# Mutating a nanobody against a hemerythrin-like protein

The target is a hemerythrin-like domain-containing protein from Actinomycetes.

Target sequence: MCEYCGCRSIDLIGRFSEEHYSVVDRLGDFGRAVATGDLDKVGHSGTELANLLWPHTKAEEAGLFHEMRKDPDFAPTIDSLCDEHASLDEQLERIIDGDLAEYPAFERALRNHIDHEENGLFPAAAVGIDGPTWETINQLTHDFDHAEGIDHSHDGQHGEGLGERAHPTPHHP

Starting nanobody, numbered sequentially along the chain: EVQLVESGGGVVQPGGSLRLSCVASRITYRLYVMAWYRQTPGNQRDWLATIRRRGRTNYADSVKGRFTVSRDNAKNTVYLQMNSLRPEDTALYYCRDNGNDYWGQGTLVTVSS

Predicted structure:
Amino acid sequence: MCEYCGCRSIDLIGRFSEEHYSVVDRLGDFGRAVATGDLDKVGHSGTELANLLWPHTKAEEAGLFHEMRKDPDFAPTIDSLCDEHASLDEQLERIIDGDLAEYPAFERALRNHIDHEENGLFPAAAVGIDGPTWETINQLTHDFDHAEGIDHSHDGQHGEGLGERAHPTPHHP
Amino acid sequence: EVQLVESGGGVVQPGGSLRLSCVASRITYRLYVMAWYRQTPGNQRDWLATIRRRGRTNYADSVKGRFTVSRDNAKNTVYLQMNSLRPEDTALYYCRDNGNDYWGQGTLVTVSS
């Protein structure tokens, strides 16, 4: 493990950015499933998206958001991002249940949310958070990952580890 | 290590009722699309009912009107209420996470006088 605090903070932002890439790829698959109108395909693809999105948003909230919210300059932004997480989660559930007309609004909301983090929050975090705070963020994120059974020891290299932790090979009944 | 655990099986007389439960072993594991199946010896698993996270349900014709699927998302639990049970309902009952293709271990229901 890198002993320098800055290396660890770069790794975590890099991890969340790689997860955003994976989420966007799954969003495309989900949109194709929705286009078929087949609720079984929508359910399967929507669950695959949720399996990436939910652990990702909760990992952000457990460490990075938790610590940034302590700064009054960031607290309103963090509250807004948490509201976006909750809204996205509820909307995804409705589409999985069959409210397929919501997909275009969901896609726009998810892409805008990712943009808010990639082009707003992450740059601000990279320059504004000191080393001791990054140590705390990394520990809280690690504690969340461990509690969820998520092993990210390999994720910082290629972004493949998240999708492999609990998924057997795909099977059709 | 998420597991689906069924419970509530047992022996009941014809015409009786049972309520089966299926719970995820982790409280943070989310159940999106869940289904109930049953299996008799020498046969394939038969689909009975599906329930989606917001409560939309579908039933096989063989159990429609007698079985009701429900869920409690706060408890990460899905239920199968079985009424007007018949000897031919005797089977091993499984819950399945259809979204992730995970199966529970099953709970035995025996309907006999």

All structures and binding effects here are predictions from computer-generated interfaces, not measurements.

## R to S at position 53

The binder's R53, in CDR2, packs and forms a salt bridge with target E93, while its backbone hydrogen-bonds to target D97. Set against the starting design, the serine variant is predicted to be a much weaker binder.

Serine still touches E93 and adds a hydrogen bond to D97, but it has no charge for a salt bridge. The pose shifts, and the binder's R54 loses E93 too, so the cost probably spreads along the loop.

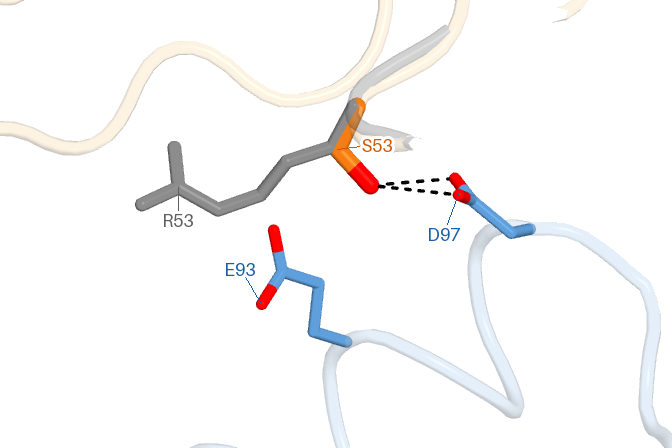
R to S at position 53 near target E93 and D97, with the old binder laid onto the new pose (old side chain gray, new orange, target blue). Here and below, any dashes link polar atoms that lie close in one sampled model; a bond that most other predictions lack is treated as absent in the text.

## Y to H at position 32, R to I at position 52

The binder's Y32, in CDR1, rests on target A50 and I96. Its R52, in CDR2, forms a salt bridge with target D40, packs against L39 and D97, and hydrogen-bonds to the L39 and I96 backbones. With both mutations, the modelled association seems to deteriorate sharply.

No reliable pose emerges. Either the smaller ring or the missing charge could be responsible.

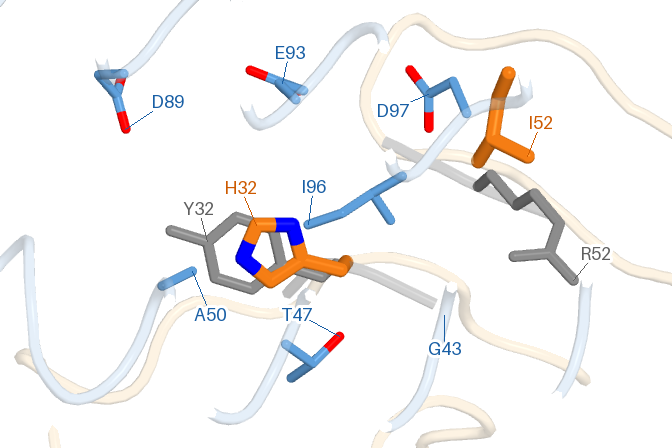
Y to H at position 32 and R to I at position 52, with target A50, I96 and D97.

## R to S at position 52

This mutation changes only the binder's R52, which spans target L39, D40, I96 and D97. The variant's predicted grip loosens drastically.

Its placement on the target is uncertain. Serine is probably too short to tie these two stretches of the target together, and it cannot balance D40's charge.

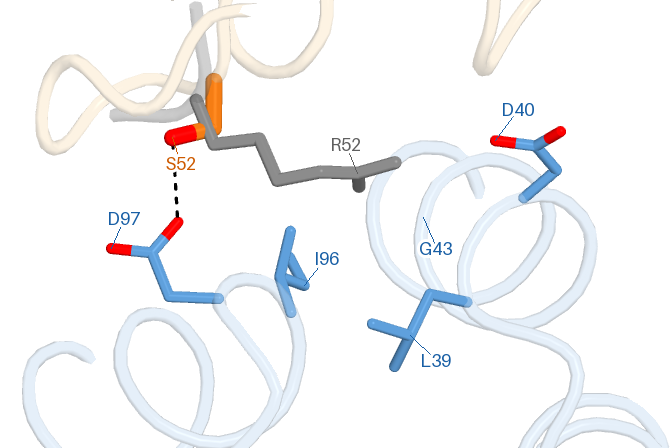
R to S at position 52, with target L39, D40, I96 and D97.

## R to I at position 52, D to G at position 101

The binder's R52, partner of target D40, changes alongside its D101, a CDR3 residue with no consistent target contact. Together, these mutations are expected to impair binding severely.

The modelled complex is too uncertain to read. Losing arginine is the likelier cause, though glycine could also make CDR3 floppier.

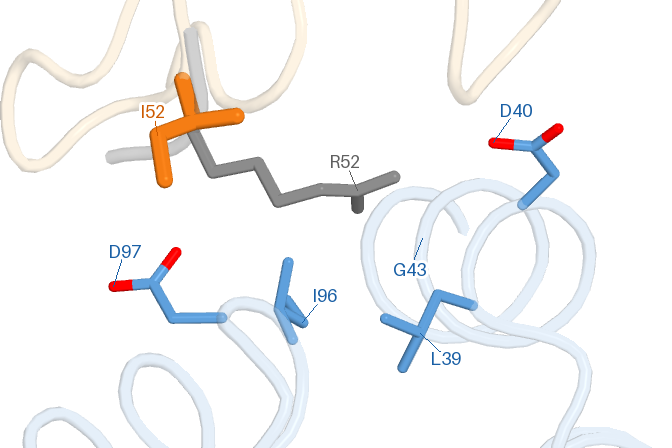
R to I at position 52, with target L39, D40, I96 and D97.

## R to L at position 52

The binder's R52 packs against target L39 in addition to making polar contacts, and leucine offers a purely hydrophobic side chain there. The mutation makes for a far worse predicted binder.

No dependable pose results. Since serine and leucine each do poorly alone, the site seems to need arginine's combination of reach, charge and hydrogen-bond donors.

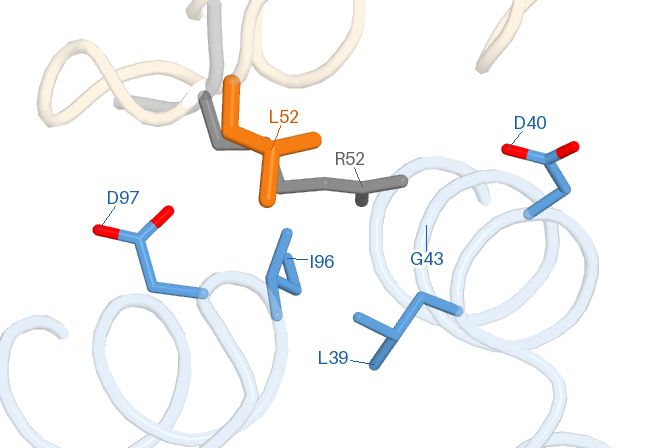
R to L at position 52, with target L39, D40, I96 and D97.

## R to K at position 53, N to H at position 100

The binder's R53 pairs with target E93, and its N100, in CDR3, hydrogen-bonds to target N51. Compared with the starting design, this variant is computed to bind far more weakly.

Its orientation is unresolved. Lysine keeps the charge but lacks arginine's broad, flat tip, while histidine may fit poorly beside N51. The two effects cannot be separated.

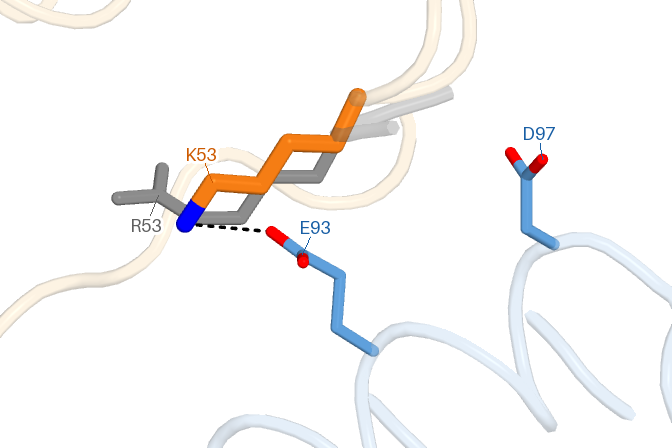
R to K at position 53, with target E93 and D97.

## R to L at position 26, Y to G at position 32

In CDR1, the binder's R26 hydrogen-bonds to the backbone of target E148, and its Y32 covers target A50 and I96. With these mutations, the predicted association appears to suffer heavily.

There is no trustworthy pose to inspect. Leucine's side chain cannot donate a hydrogen bond and glycine has no ring to pack, so both may contribute.

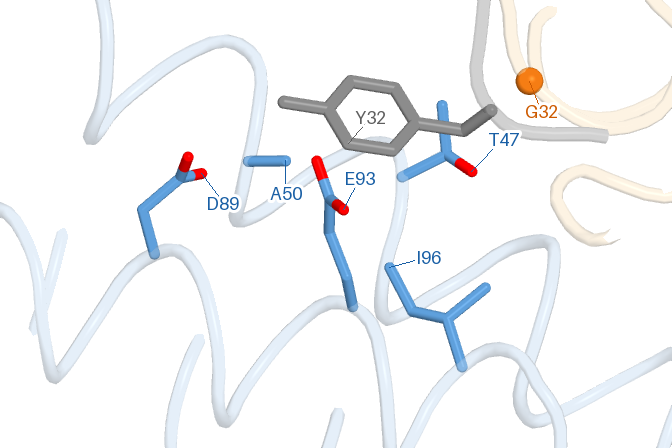
Y to G at position 32, with target T47, A50 and I96.

## Y to T at position 32

Here the binder's Y32, lying against target A50 and I96, changes alone. The modelled grip becomes much looser.

Threonine touches I96 and both packs and hydrogen-bonds with target T47, but loses A50. Meanwhile, the binder's R52 loses its D40 salt bridge and L39 packing, and its G55 loses a backbone bond to target D97. The large ring may help keep CDR2 seated.

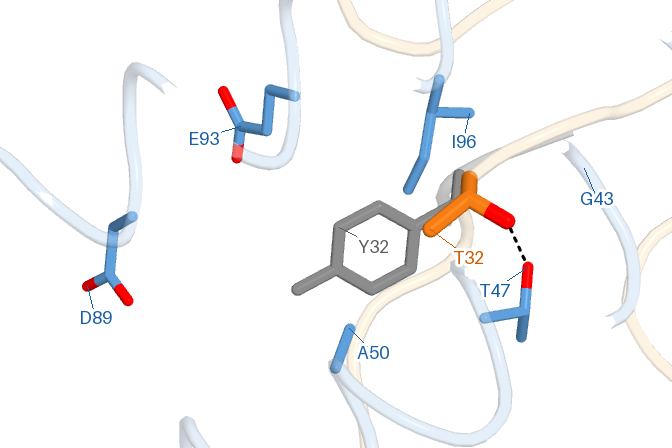
Y to T at position 32, with target T47, A50 and I96.

## R to V at position 30, N to D at position 98

The binder's R30, in CDR1, packs against target W54 and forms salt bridges with D89 and E93. Its N98, in CDR3, only grazes target H44. Introduced together, the mutations improve predicted binding, and this variant becomes the working design.

Valine only brushes W54, and aspartate stays marginal at H44. The pose shifts, however: the binder's Y32 gains a hydrogen bond to target W54 and packing on E93, and its R56 gains a backbone bond to D97, while its T28 stops packing on E148. The smaller valine may give Y32 room to settle, though neither mutation can be credited alone.

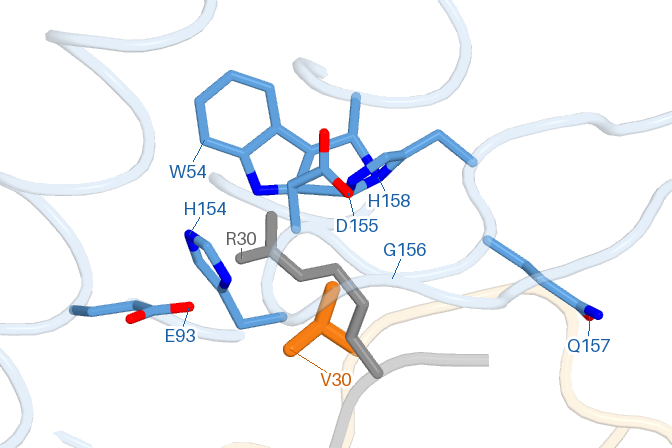
R to V at position 30, with target W54 and E93.

## Y to F at position 29, Y to N at position 32

The binder's Y29, in CDR1, leans on target N51. Its Y32 now contacts target A50, W54, E93 and I96. Against the working design, the pair makes for a much worse binder in the prediction.

The variant finds no clear pose. Asparagine's lack of a ring is a plausible cause, but Y29's lost hydroxyl could matter too.

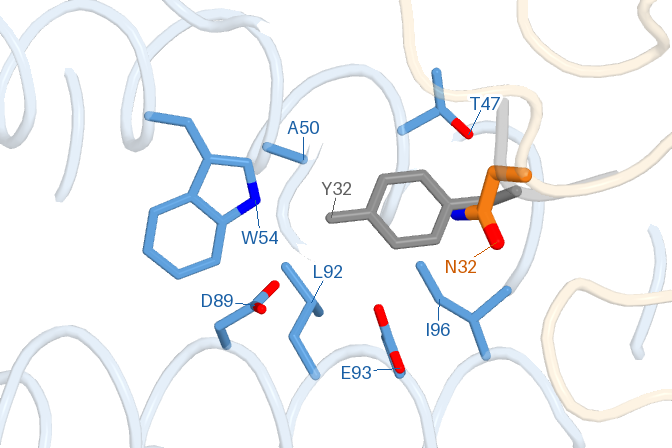
Y to N at position 32 near target A50, W54, E93 and I96, with the variant laid onto the earlier design's pose.

## R to S at position 53, with V30 and D98

In the working design, the binder's R53 retains its salt bridge to target E93 and backbone bond to D97. The serine variant is a weaker predicted binder.

Serine packs and hydrogen-bonds with E93, but the pose moves, and binder positions 53, 55 and 56 all lose their backbone bonds to D97. A short, neutral side chain apparently holds this loop less well.

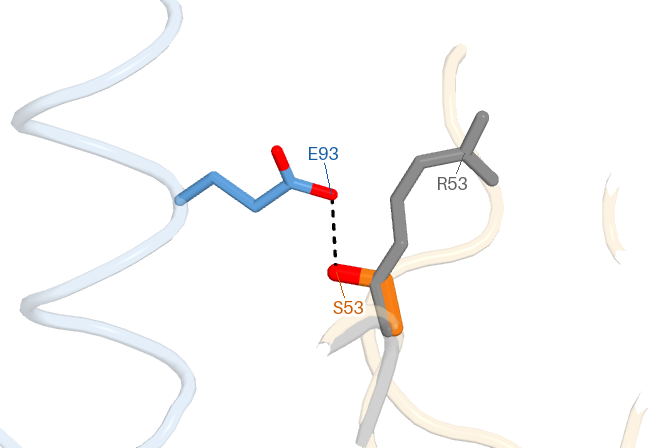
R to S at position 53 near target E93, with the old binder laid onto the new pose.

## V to I at position 30, R to K at position 54

The binder's V30 just brushes target W54. Its R54 packs along target E93, R94 and D97, with a salt bridge to E93 and a backbone bond to D97, though it sits near R94's like charge. With both mutations, the computed association seems to decline steeply.

No convincing pose appears. Although both swaps are conservative, isoleucine may crowd the interface, or lysine may not reproduce arginine's packing.

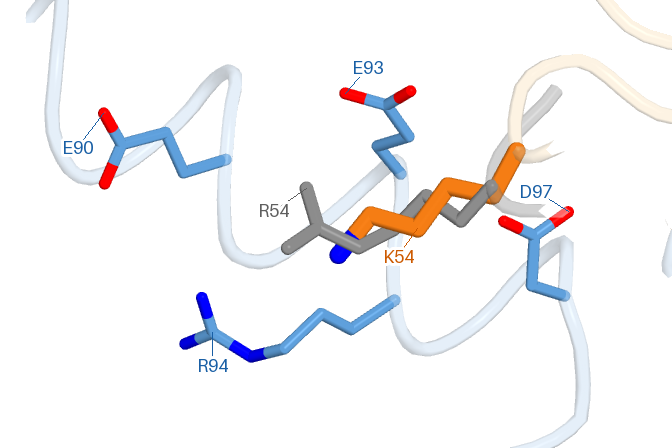
R to K at position 54, with target E90, E93, R94 and D97.

## N to E at position 58

The binder's N58, in CDR2, has no lasting contact with the target. The glutamate variant's predicted grip tightens, and it becomes the working design, keeping V30 and D98.

The pose shifts, yet glutamate's only notable encounter is with the like charge of target D40, which would ordinarily be unfavorable. The contacts do not explain this gain.

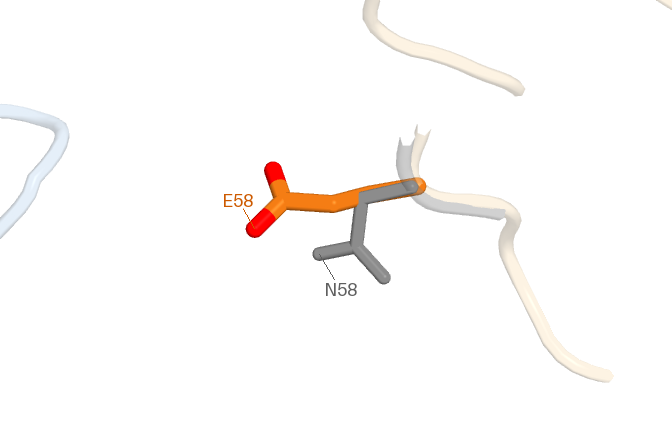
N to E at position 58, with no target residue close enough to be drawn.

## V to K at position 30, R to S at position 53

The binder's V30 makes glancing contact with target W54, while its R53 pairs with target E93. These mutations are predicted to impair binding greatly.

The binder's position is left uncertain. Serine at 53 is already costly alone, and restoring a positive charge at 30 evidently does not compensate.

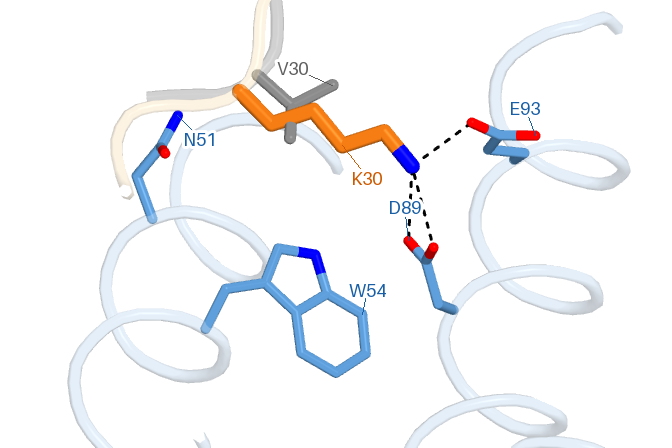
V to K at position 30, with target W54, D89 and E93.

## T to P at position 28, R to S at position 53

The binder's T28, in CDR1, now hardly reaches target E148, whereas its R53 engages E93 and D97. The combination makes for a far poorer modelled binder.

No pose can be trusted. Proline could distort CDR1, but the missing arginine may be explanation enough.

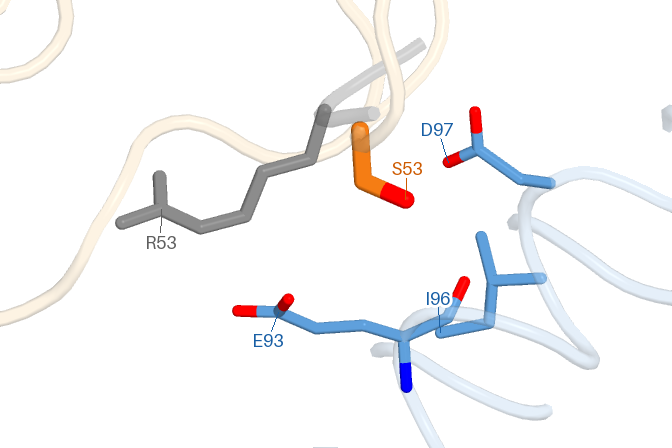
R to S at position 53 near target E93, I96 and D97, with the variant laid onto the earlier design's pose.

## Y to M at position 29, Y to F at position 32

The binder's Y29 rests on target N51. Its Y32 packs against target T47, A50, E93 and I96 and hydrogen-bonds to W54. Next to the working design, this variant is expected to be a much weaker binder.

Its binding mode is unclear. Phenylalanine keeps the ring but lacks the hydroxyl to bond with W54. That may matter, though so may losing the ring at 29.

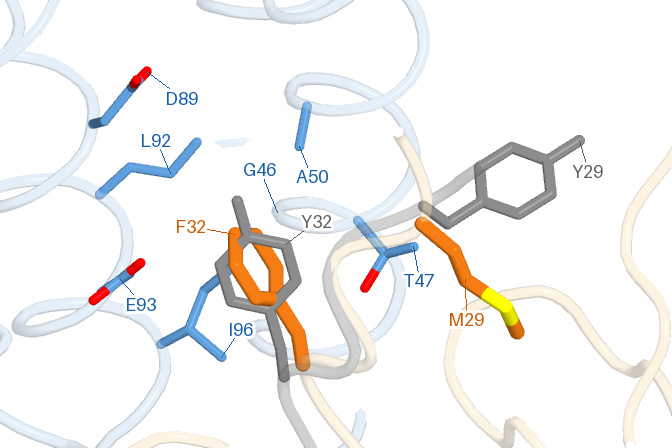
Y to M at position 29 and Y to F at position 32, with target T47, A50, E93 and I96.

## R to S at position 53, with V30, E58 and D98

The binder's R53, still paired with target E93, changes alone in the current working design. With serine, the predicted association appears to worsen dramatically.

This time no credible pose remains. Serine falls short in every background tried, which suggests that the salt bridge helps anchor CDR2.

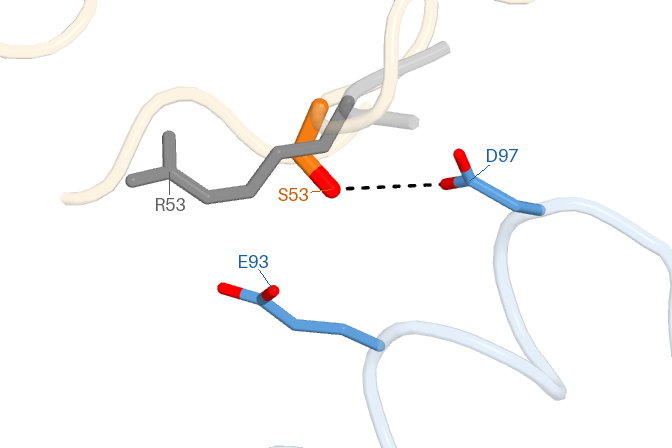
R to S at position 53, with target E93 and D97.

## R to N at position 54, R to H at position 56

The binder's R54 forms a salt bridge with target E93, and its R56 packs against target L39. Both backbones hydrogen-bond to target D97. The variant's computed grip slackens greatly.

The complex is poorly defined. Any relief from repulsion by target R94 is probably outweighed by lost reach and positive charge.

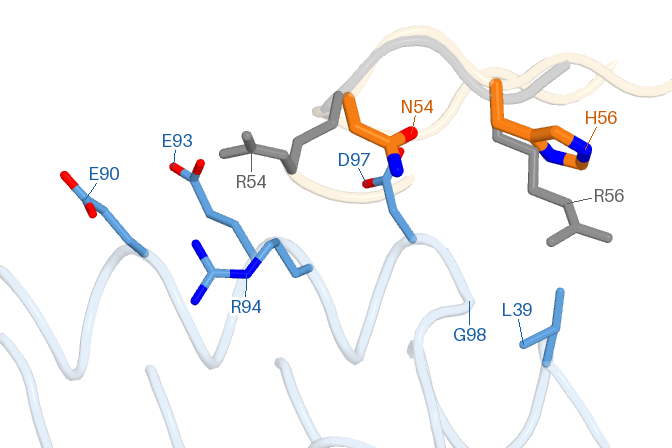
R to N at position 54 and R to H at position 56 near target L39, E93, R94 and D97, with the variant laid onto the earlier design's pose.

## What the target wants from a binder

The best design carries R to V at position 30, N to E at position 58 and N to D at position 98. It is predicted to bind far better than the start, with a confidently modelled interface.

Its sequence: EVQLVESGGGVVQPGGSLRLSCVASRITYVLYVMAWYRQTPGNQRDWLATIRRRGRTEYADSVKGRFTVSRDNAKNTVYLQMNSLRPEDTALYYCRDDGNDYWGQGTLVTVSS

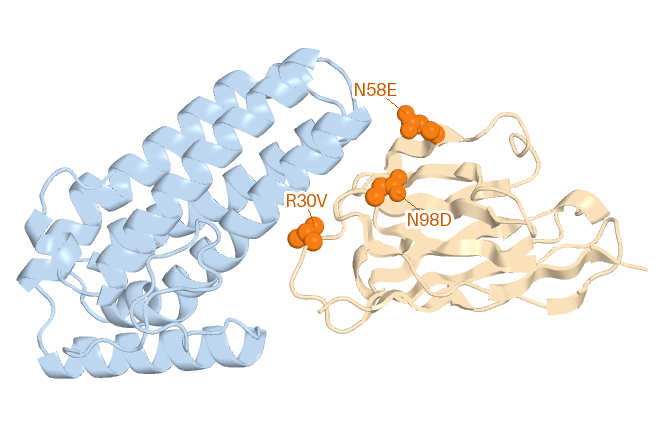
The whole final complex, with the target pale blue, the binder pale orange and the side chains that differ from the start as orange spheres.

The predictions favor an arginine-rich CDR2 facing the target's acidic side chains. The binder's R52 pairs with target D40, its R53 and R54 pair with E93, and its backbone from 53 to 56 hydrogen-bonds to D97. The case for arginine is clearest at 52 and 53, since 54 and 56 change only in pairs.

They also favor tyrosine at binder position 32, with its ring against target T47, A50, E93 and I96 and a hydrogen bond to W54. The binder's Y29 and N100 meet target N51, and its G99 backbone bonds to H44, though none is tested alone.

Positive charge is not needed everywhere: the favored design has a small valine at 30, gained together with aspartate at 98, and glutamate at 58. What the predictions advise against is a short or hydrophobic residue at 52, serine at 53, and shrinking the tyrosine at 32.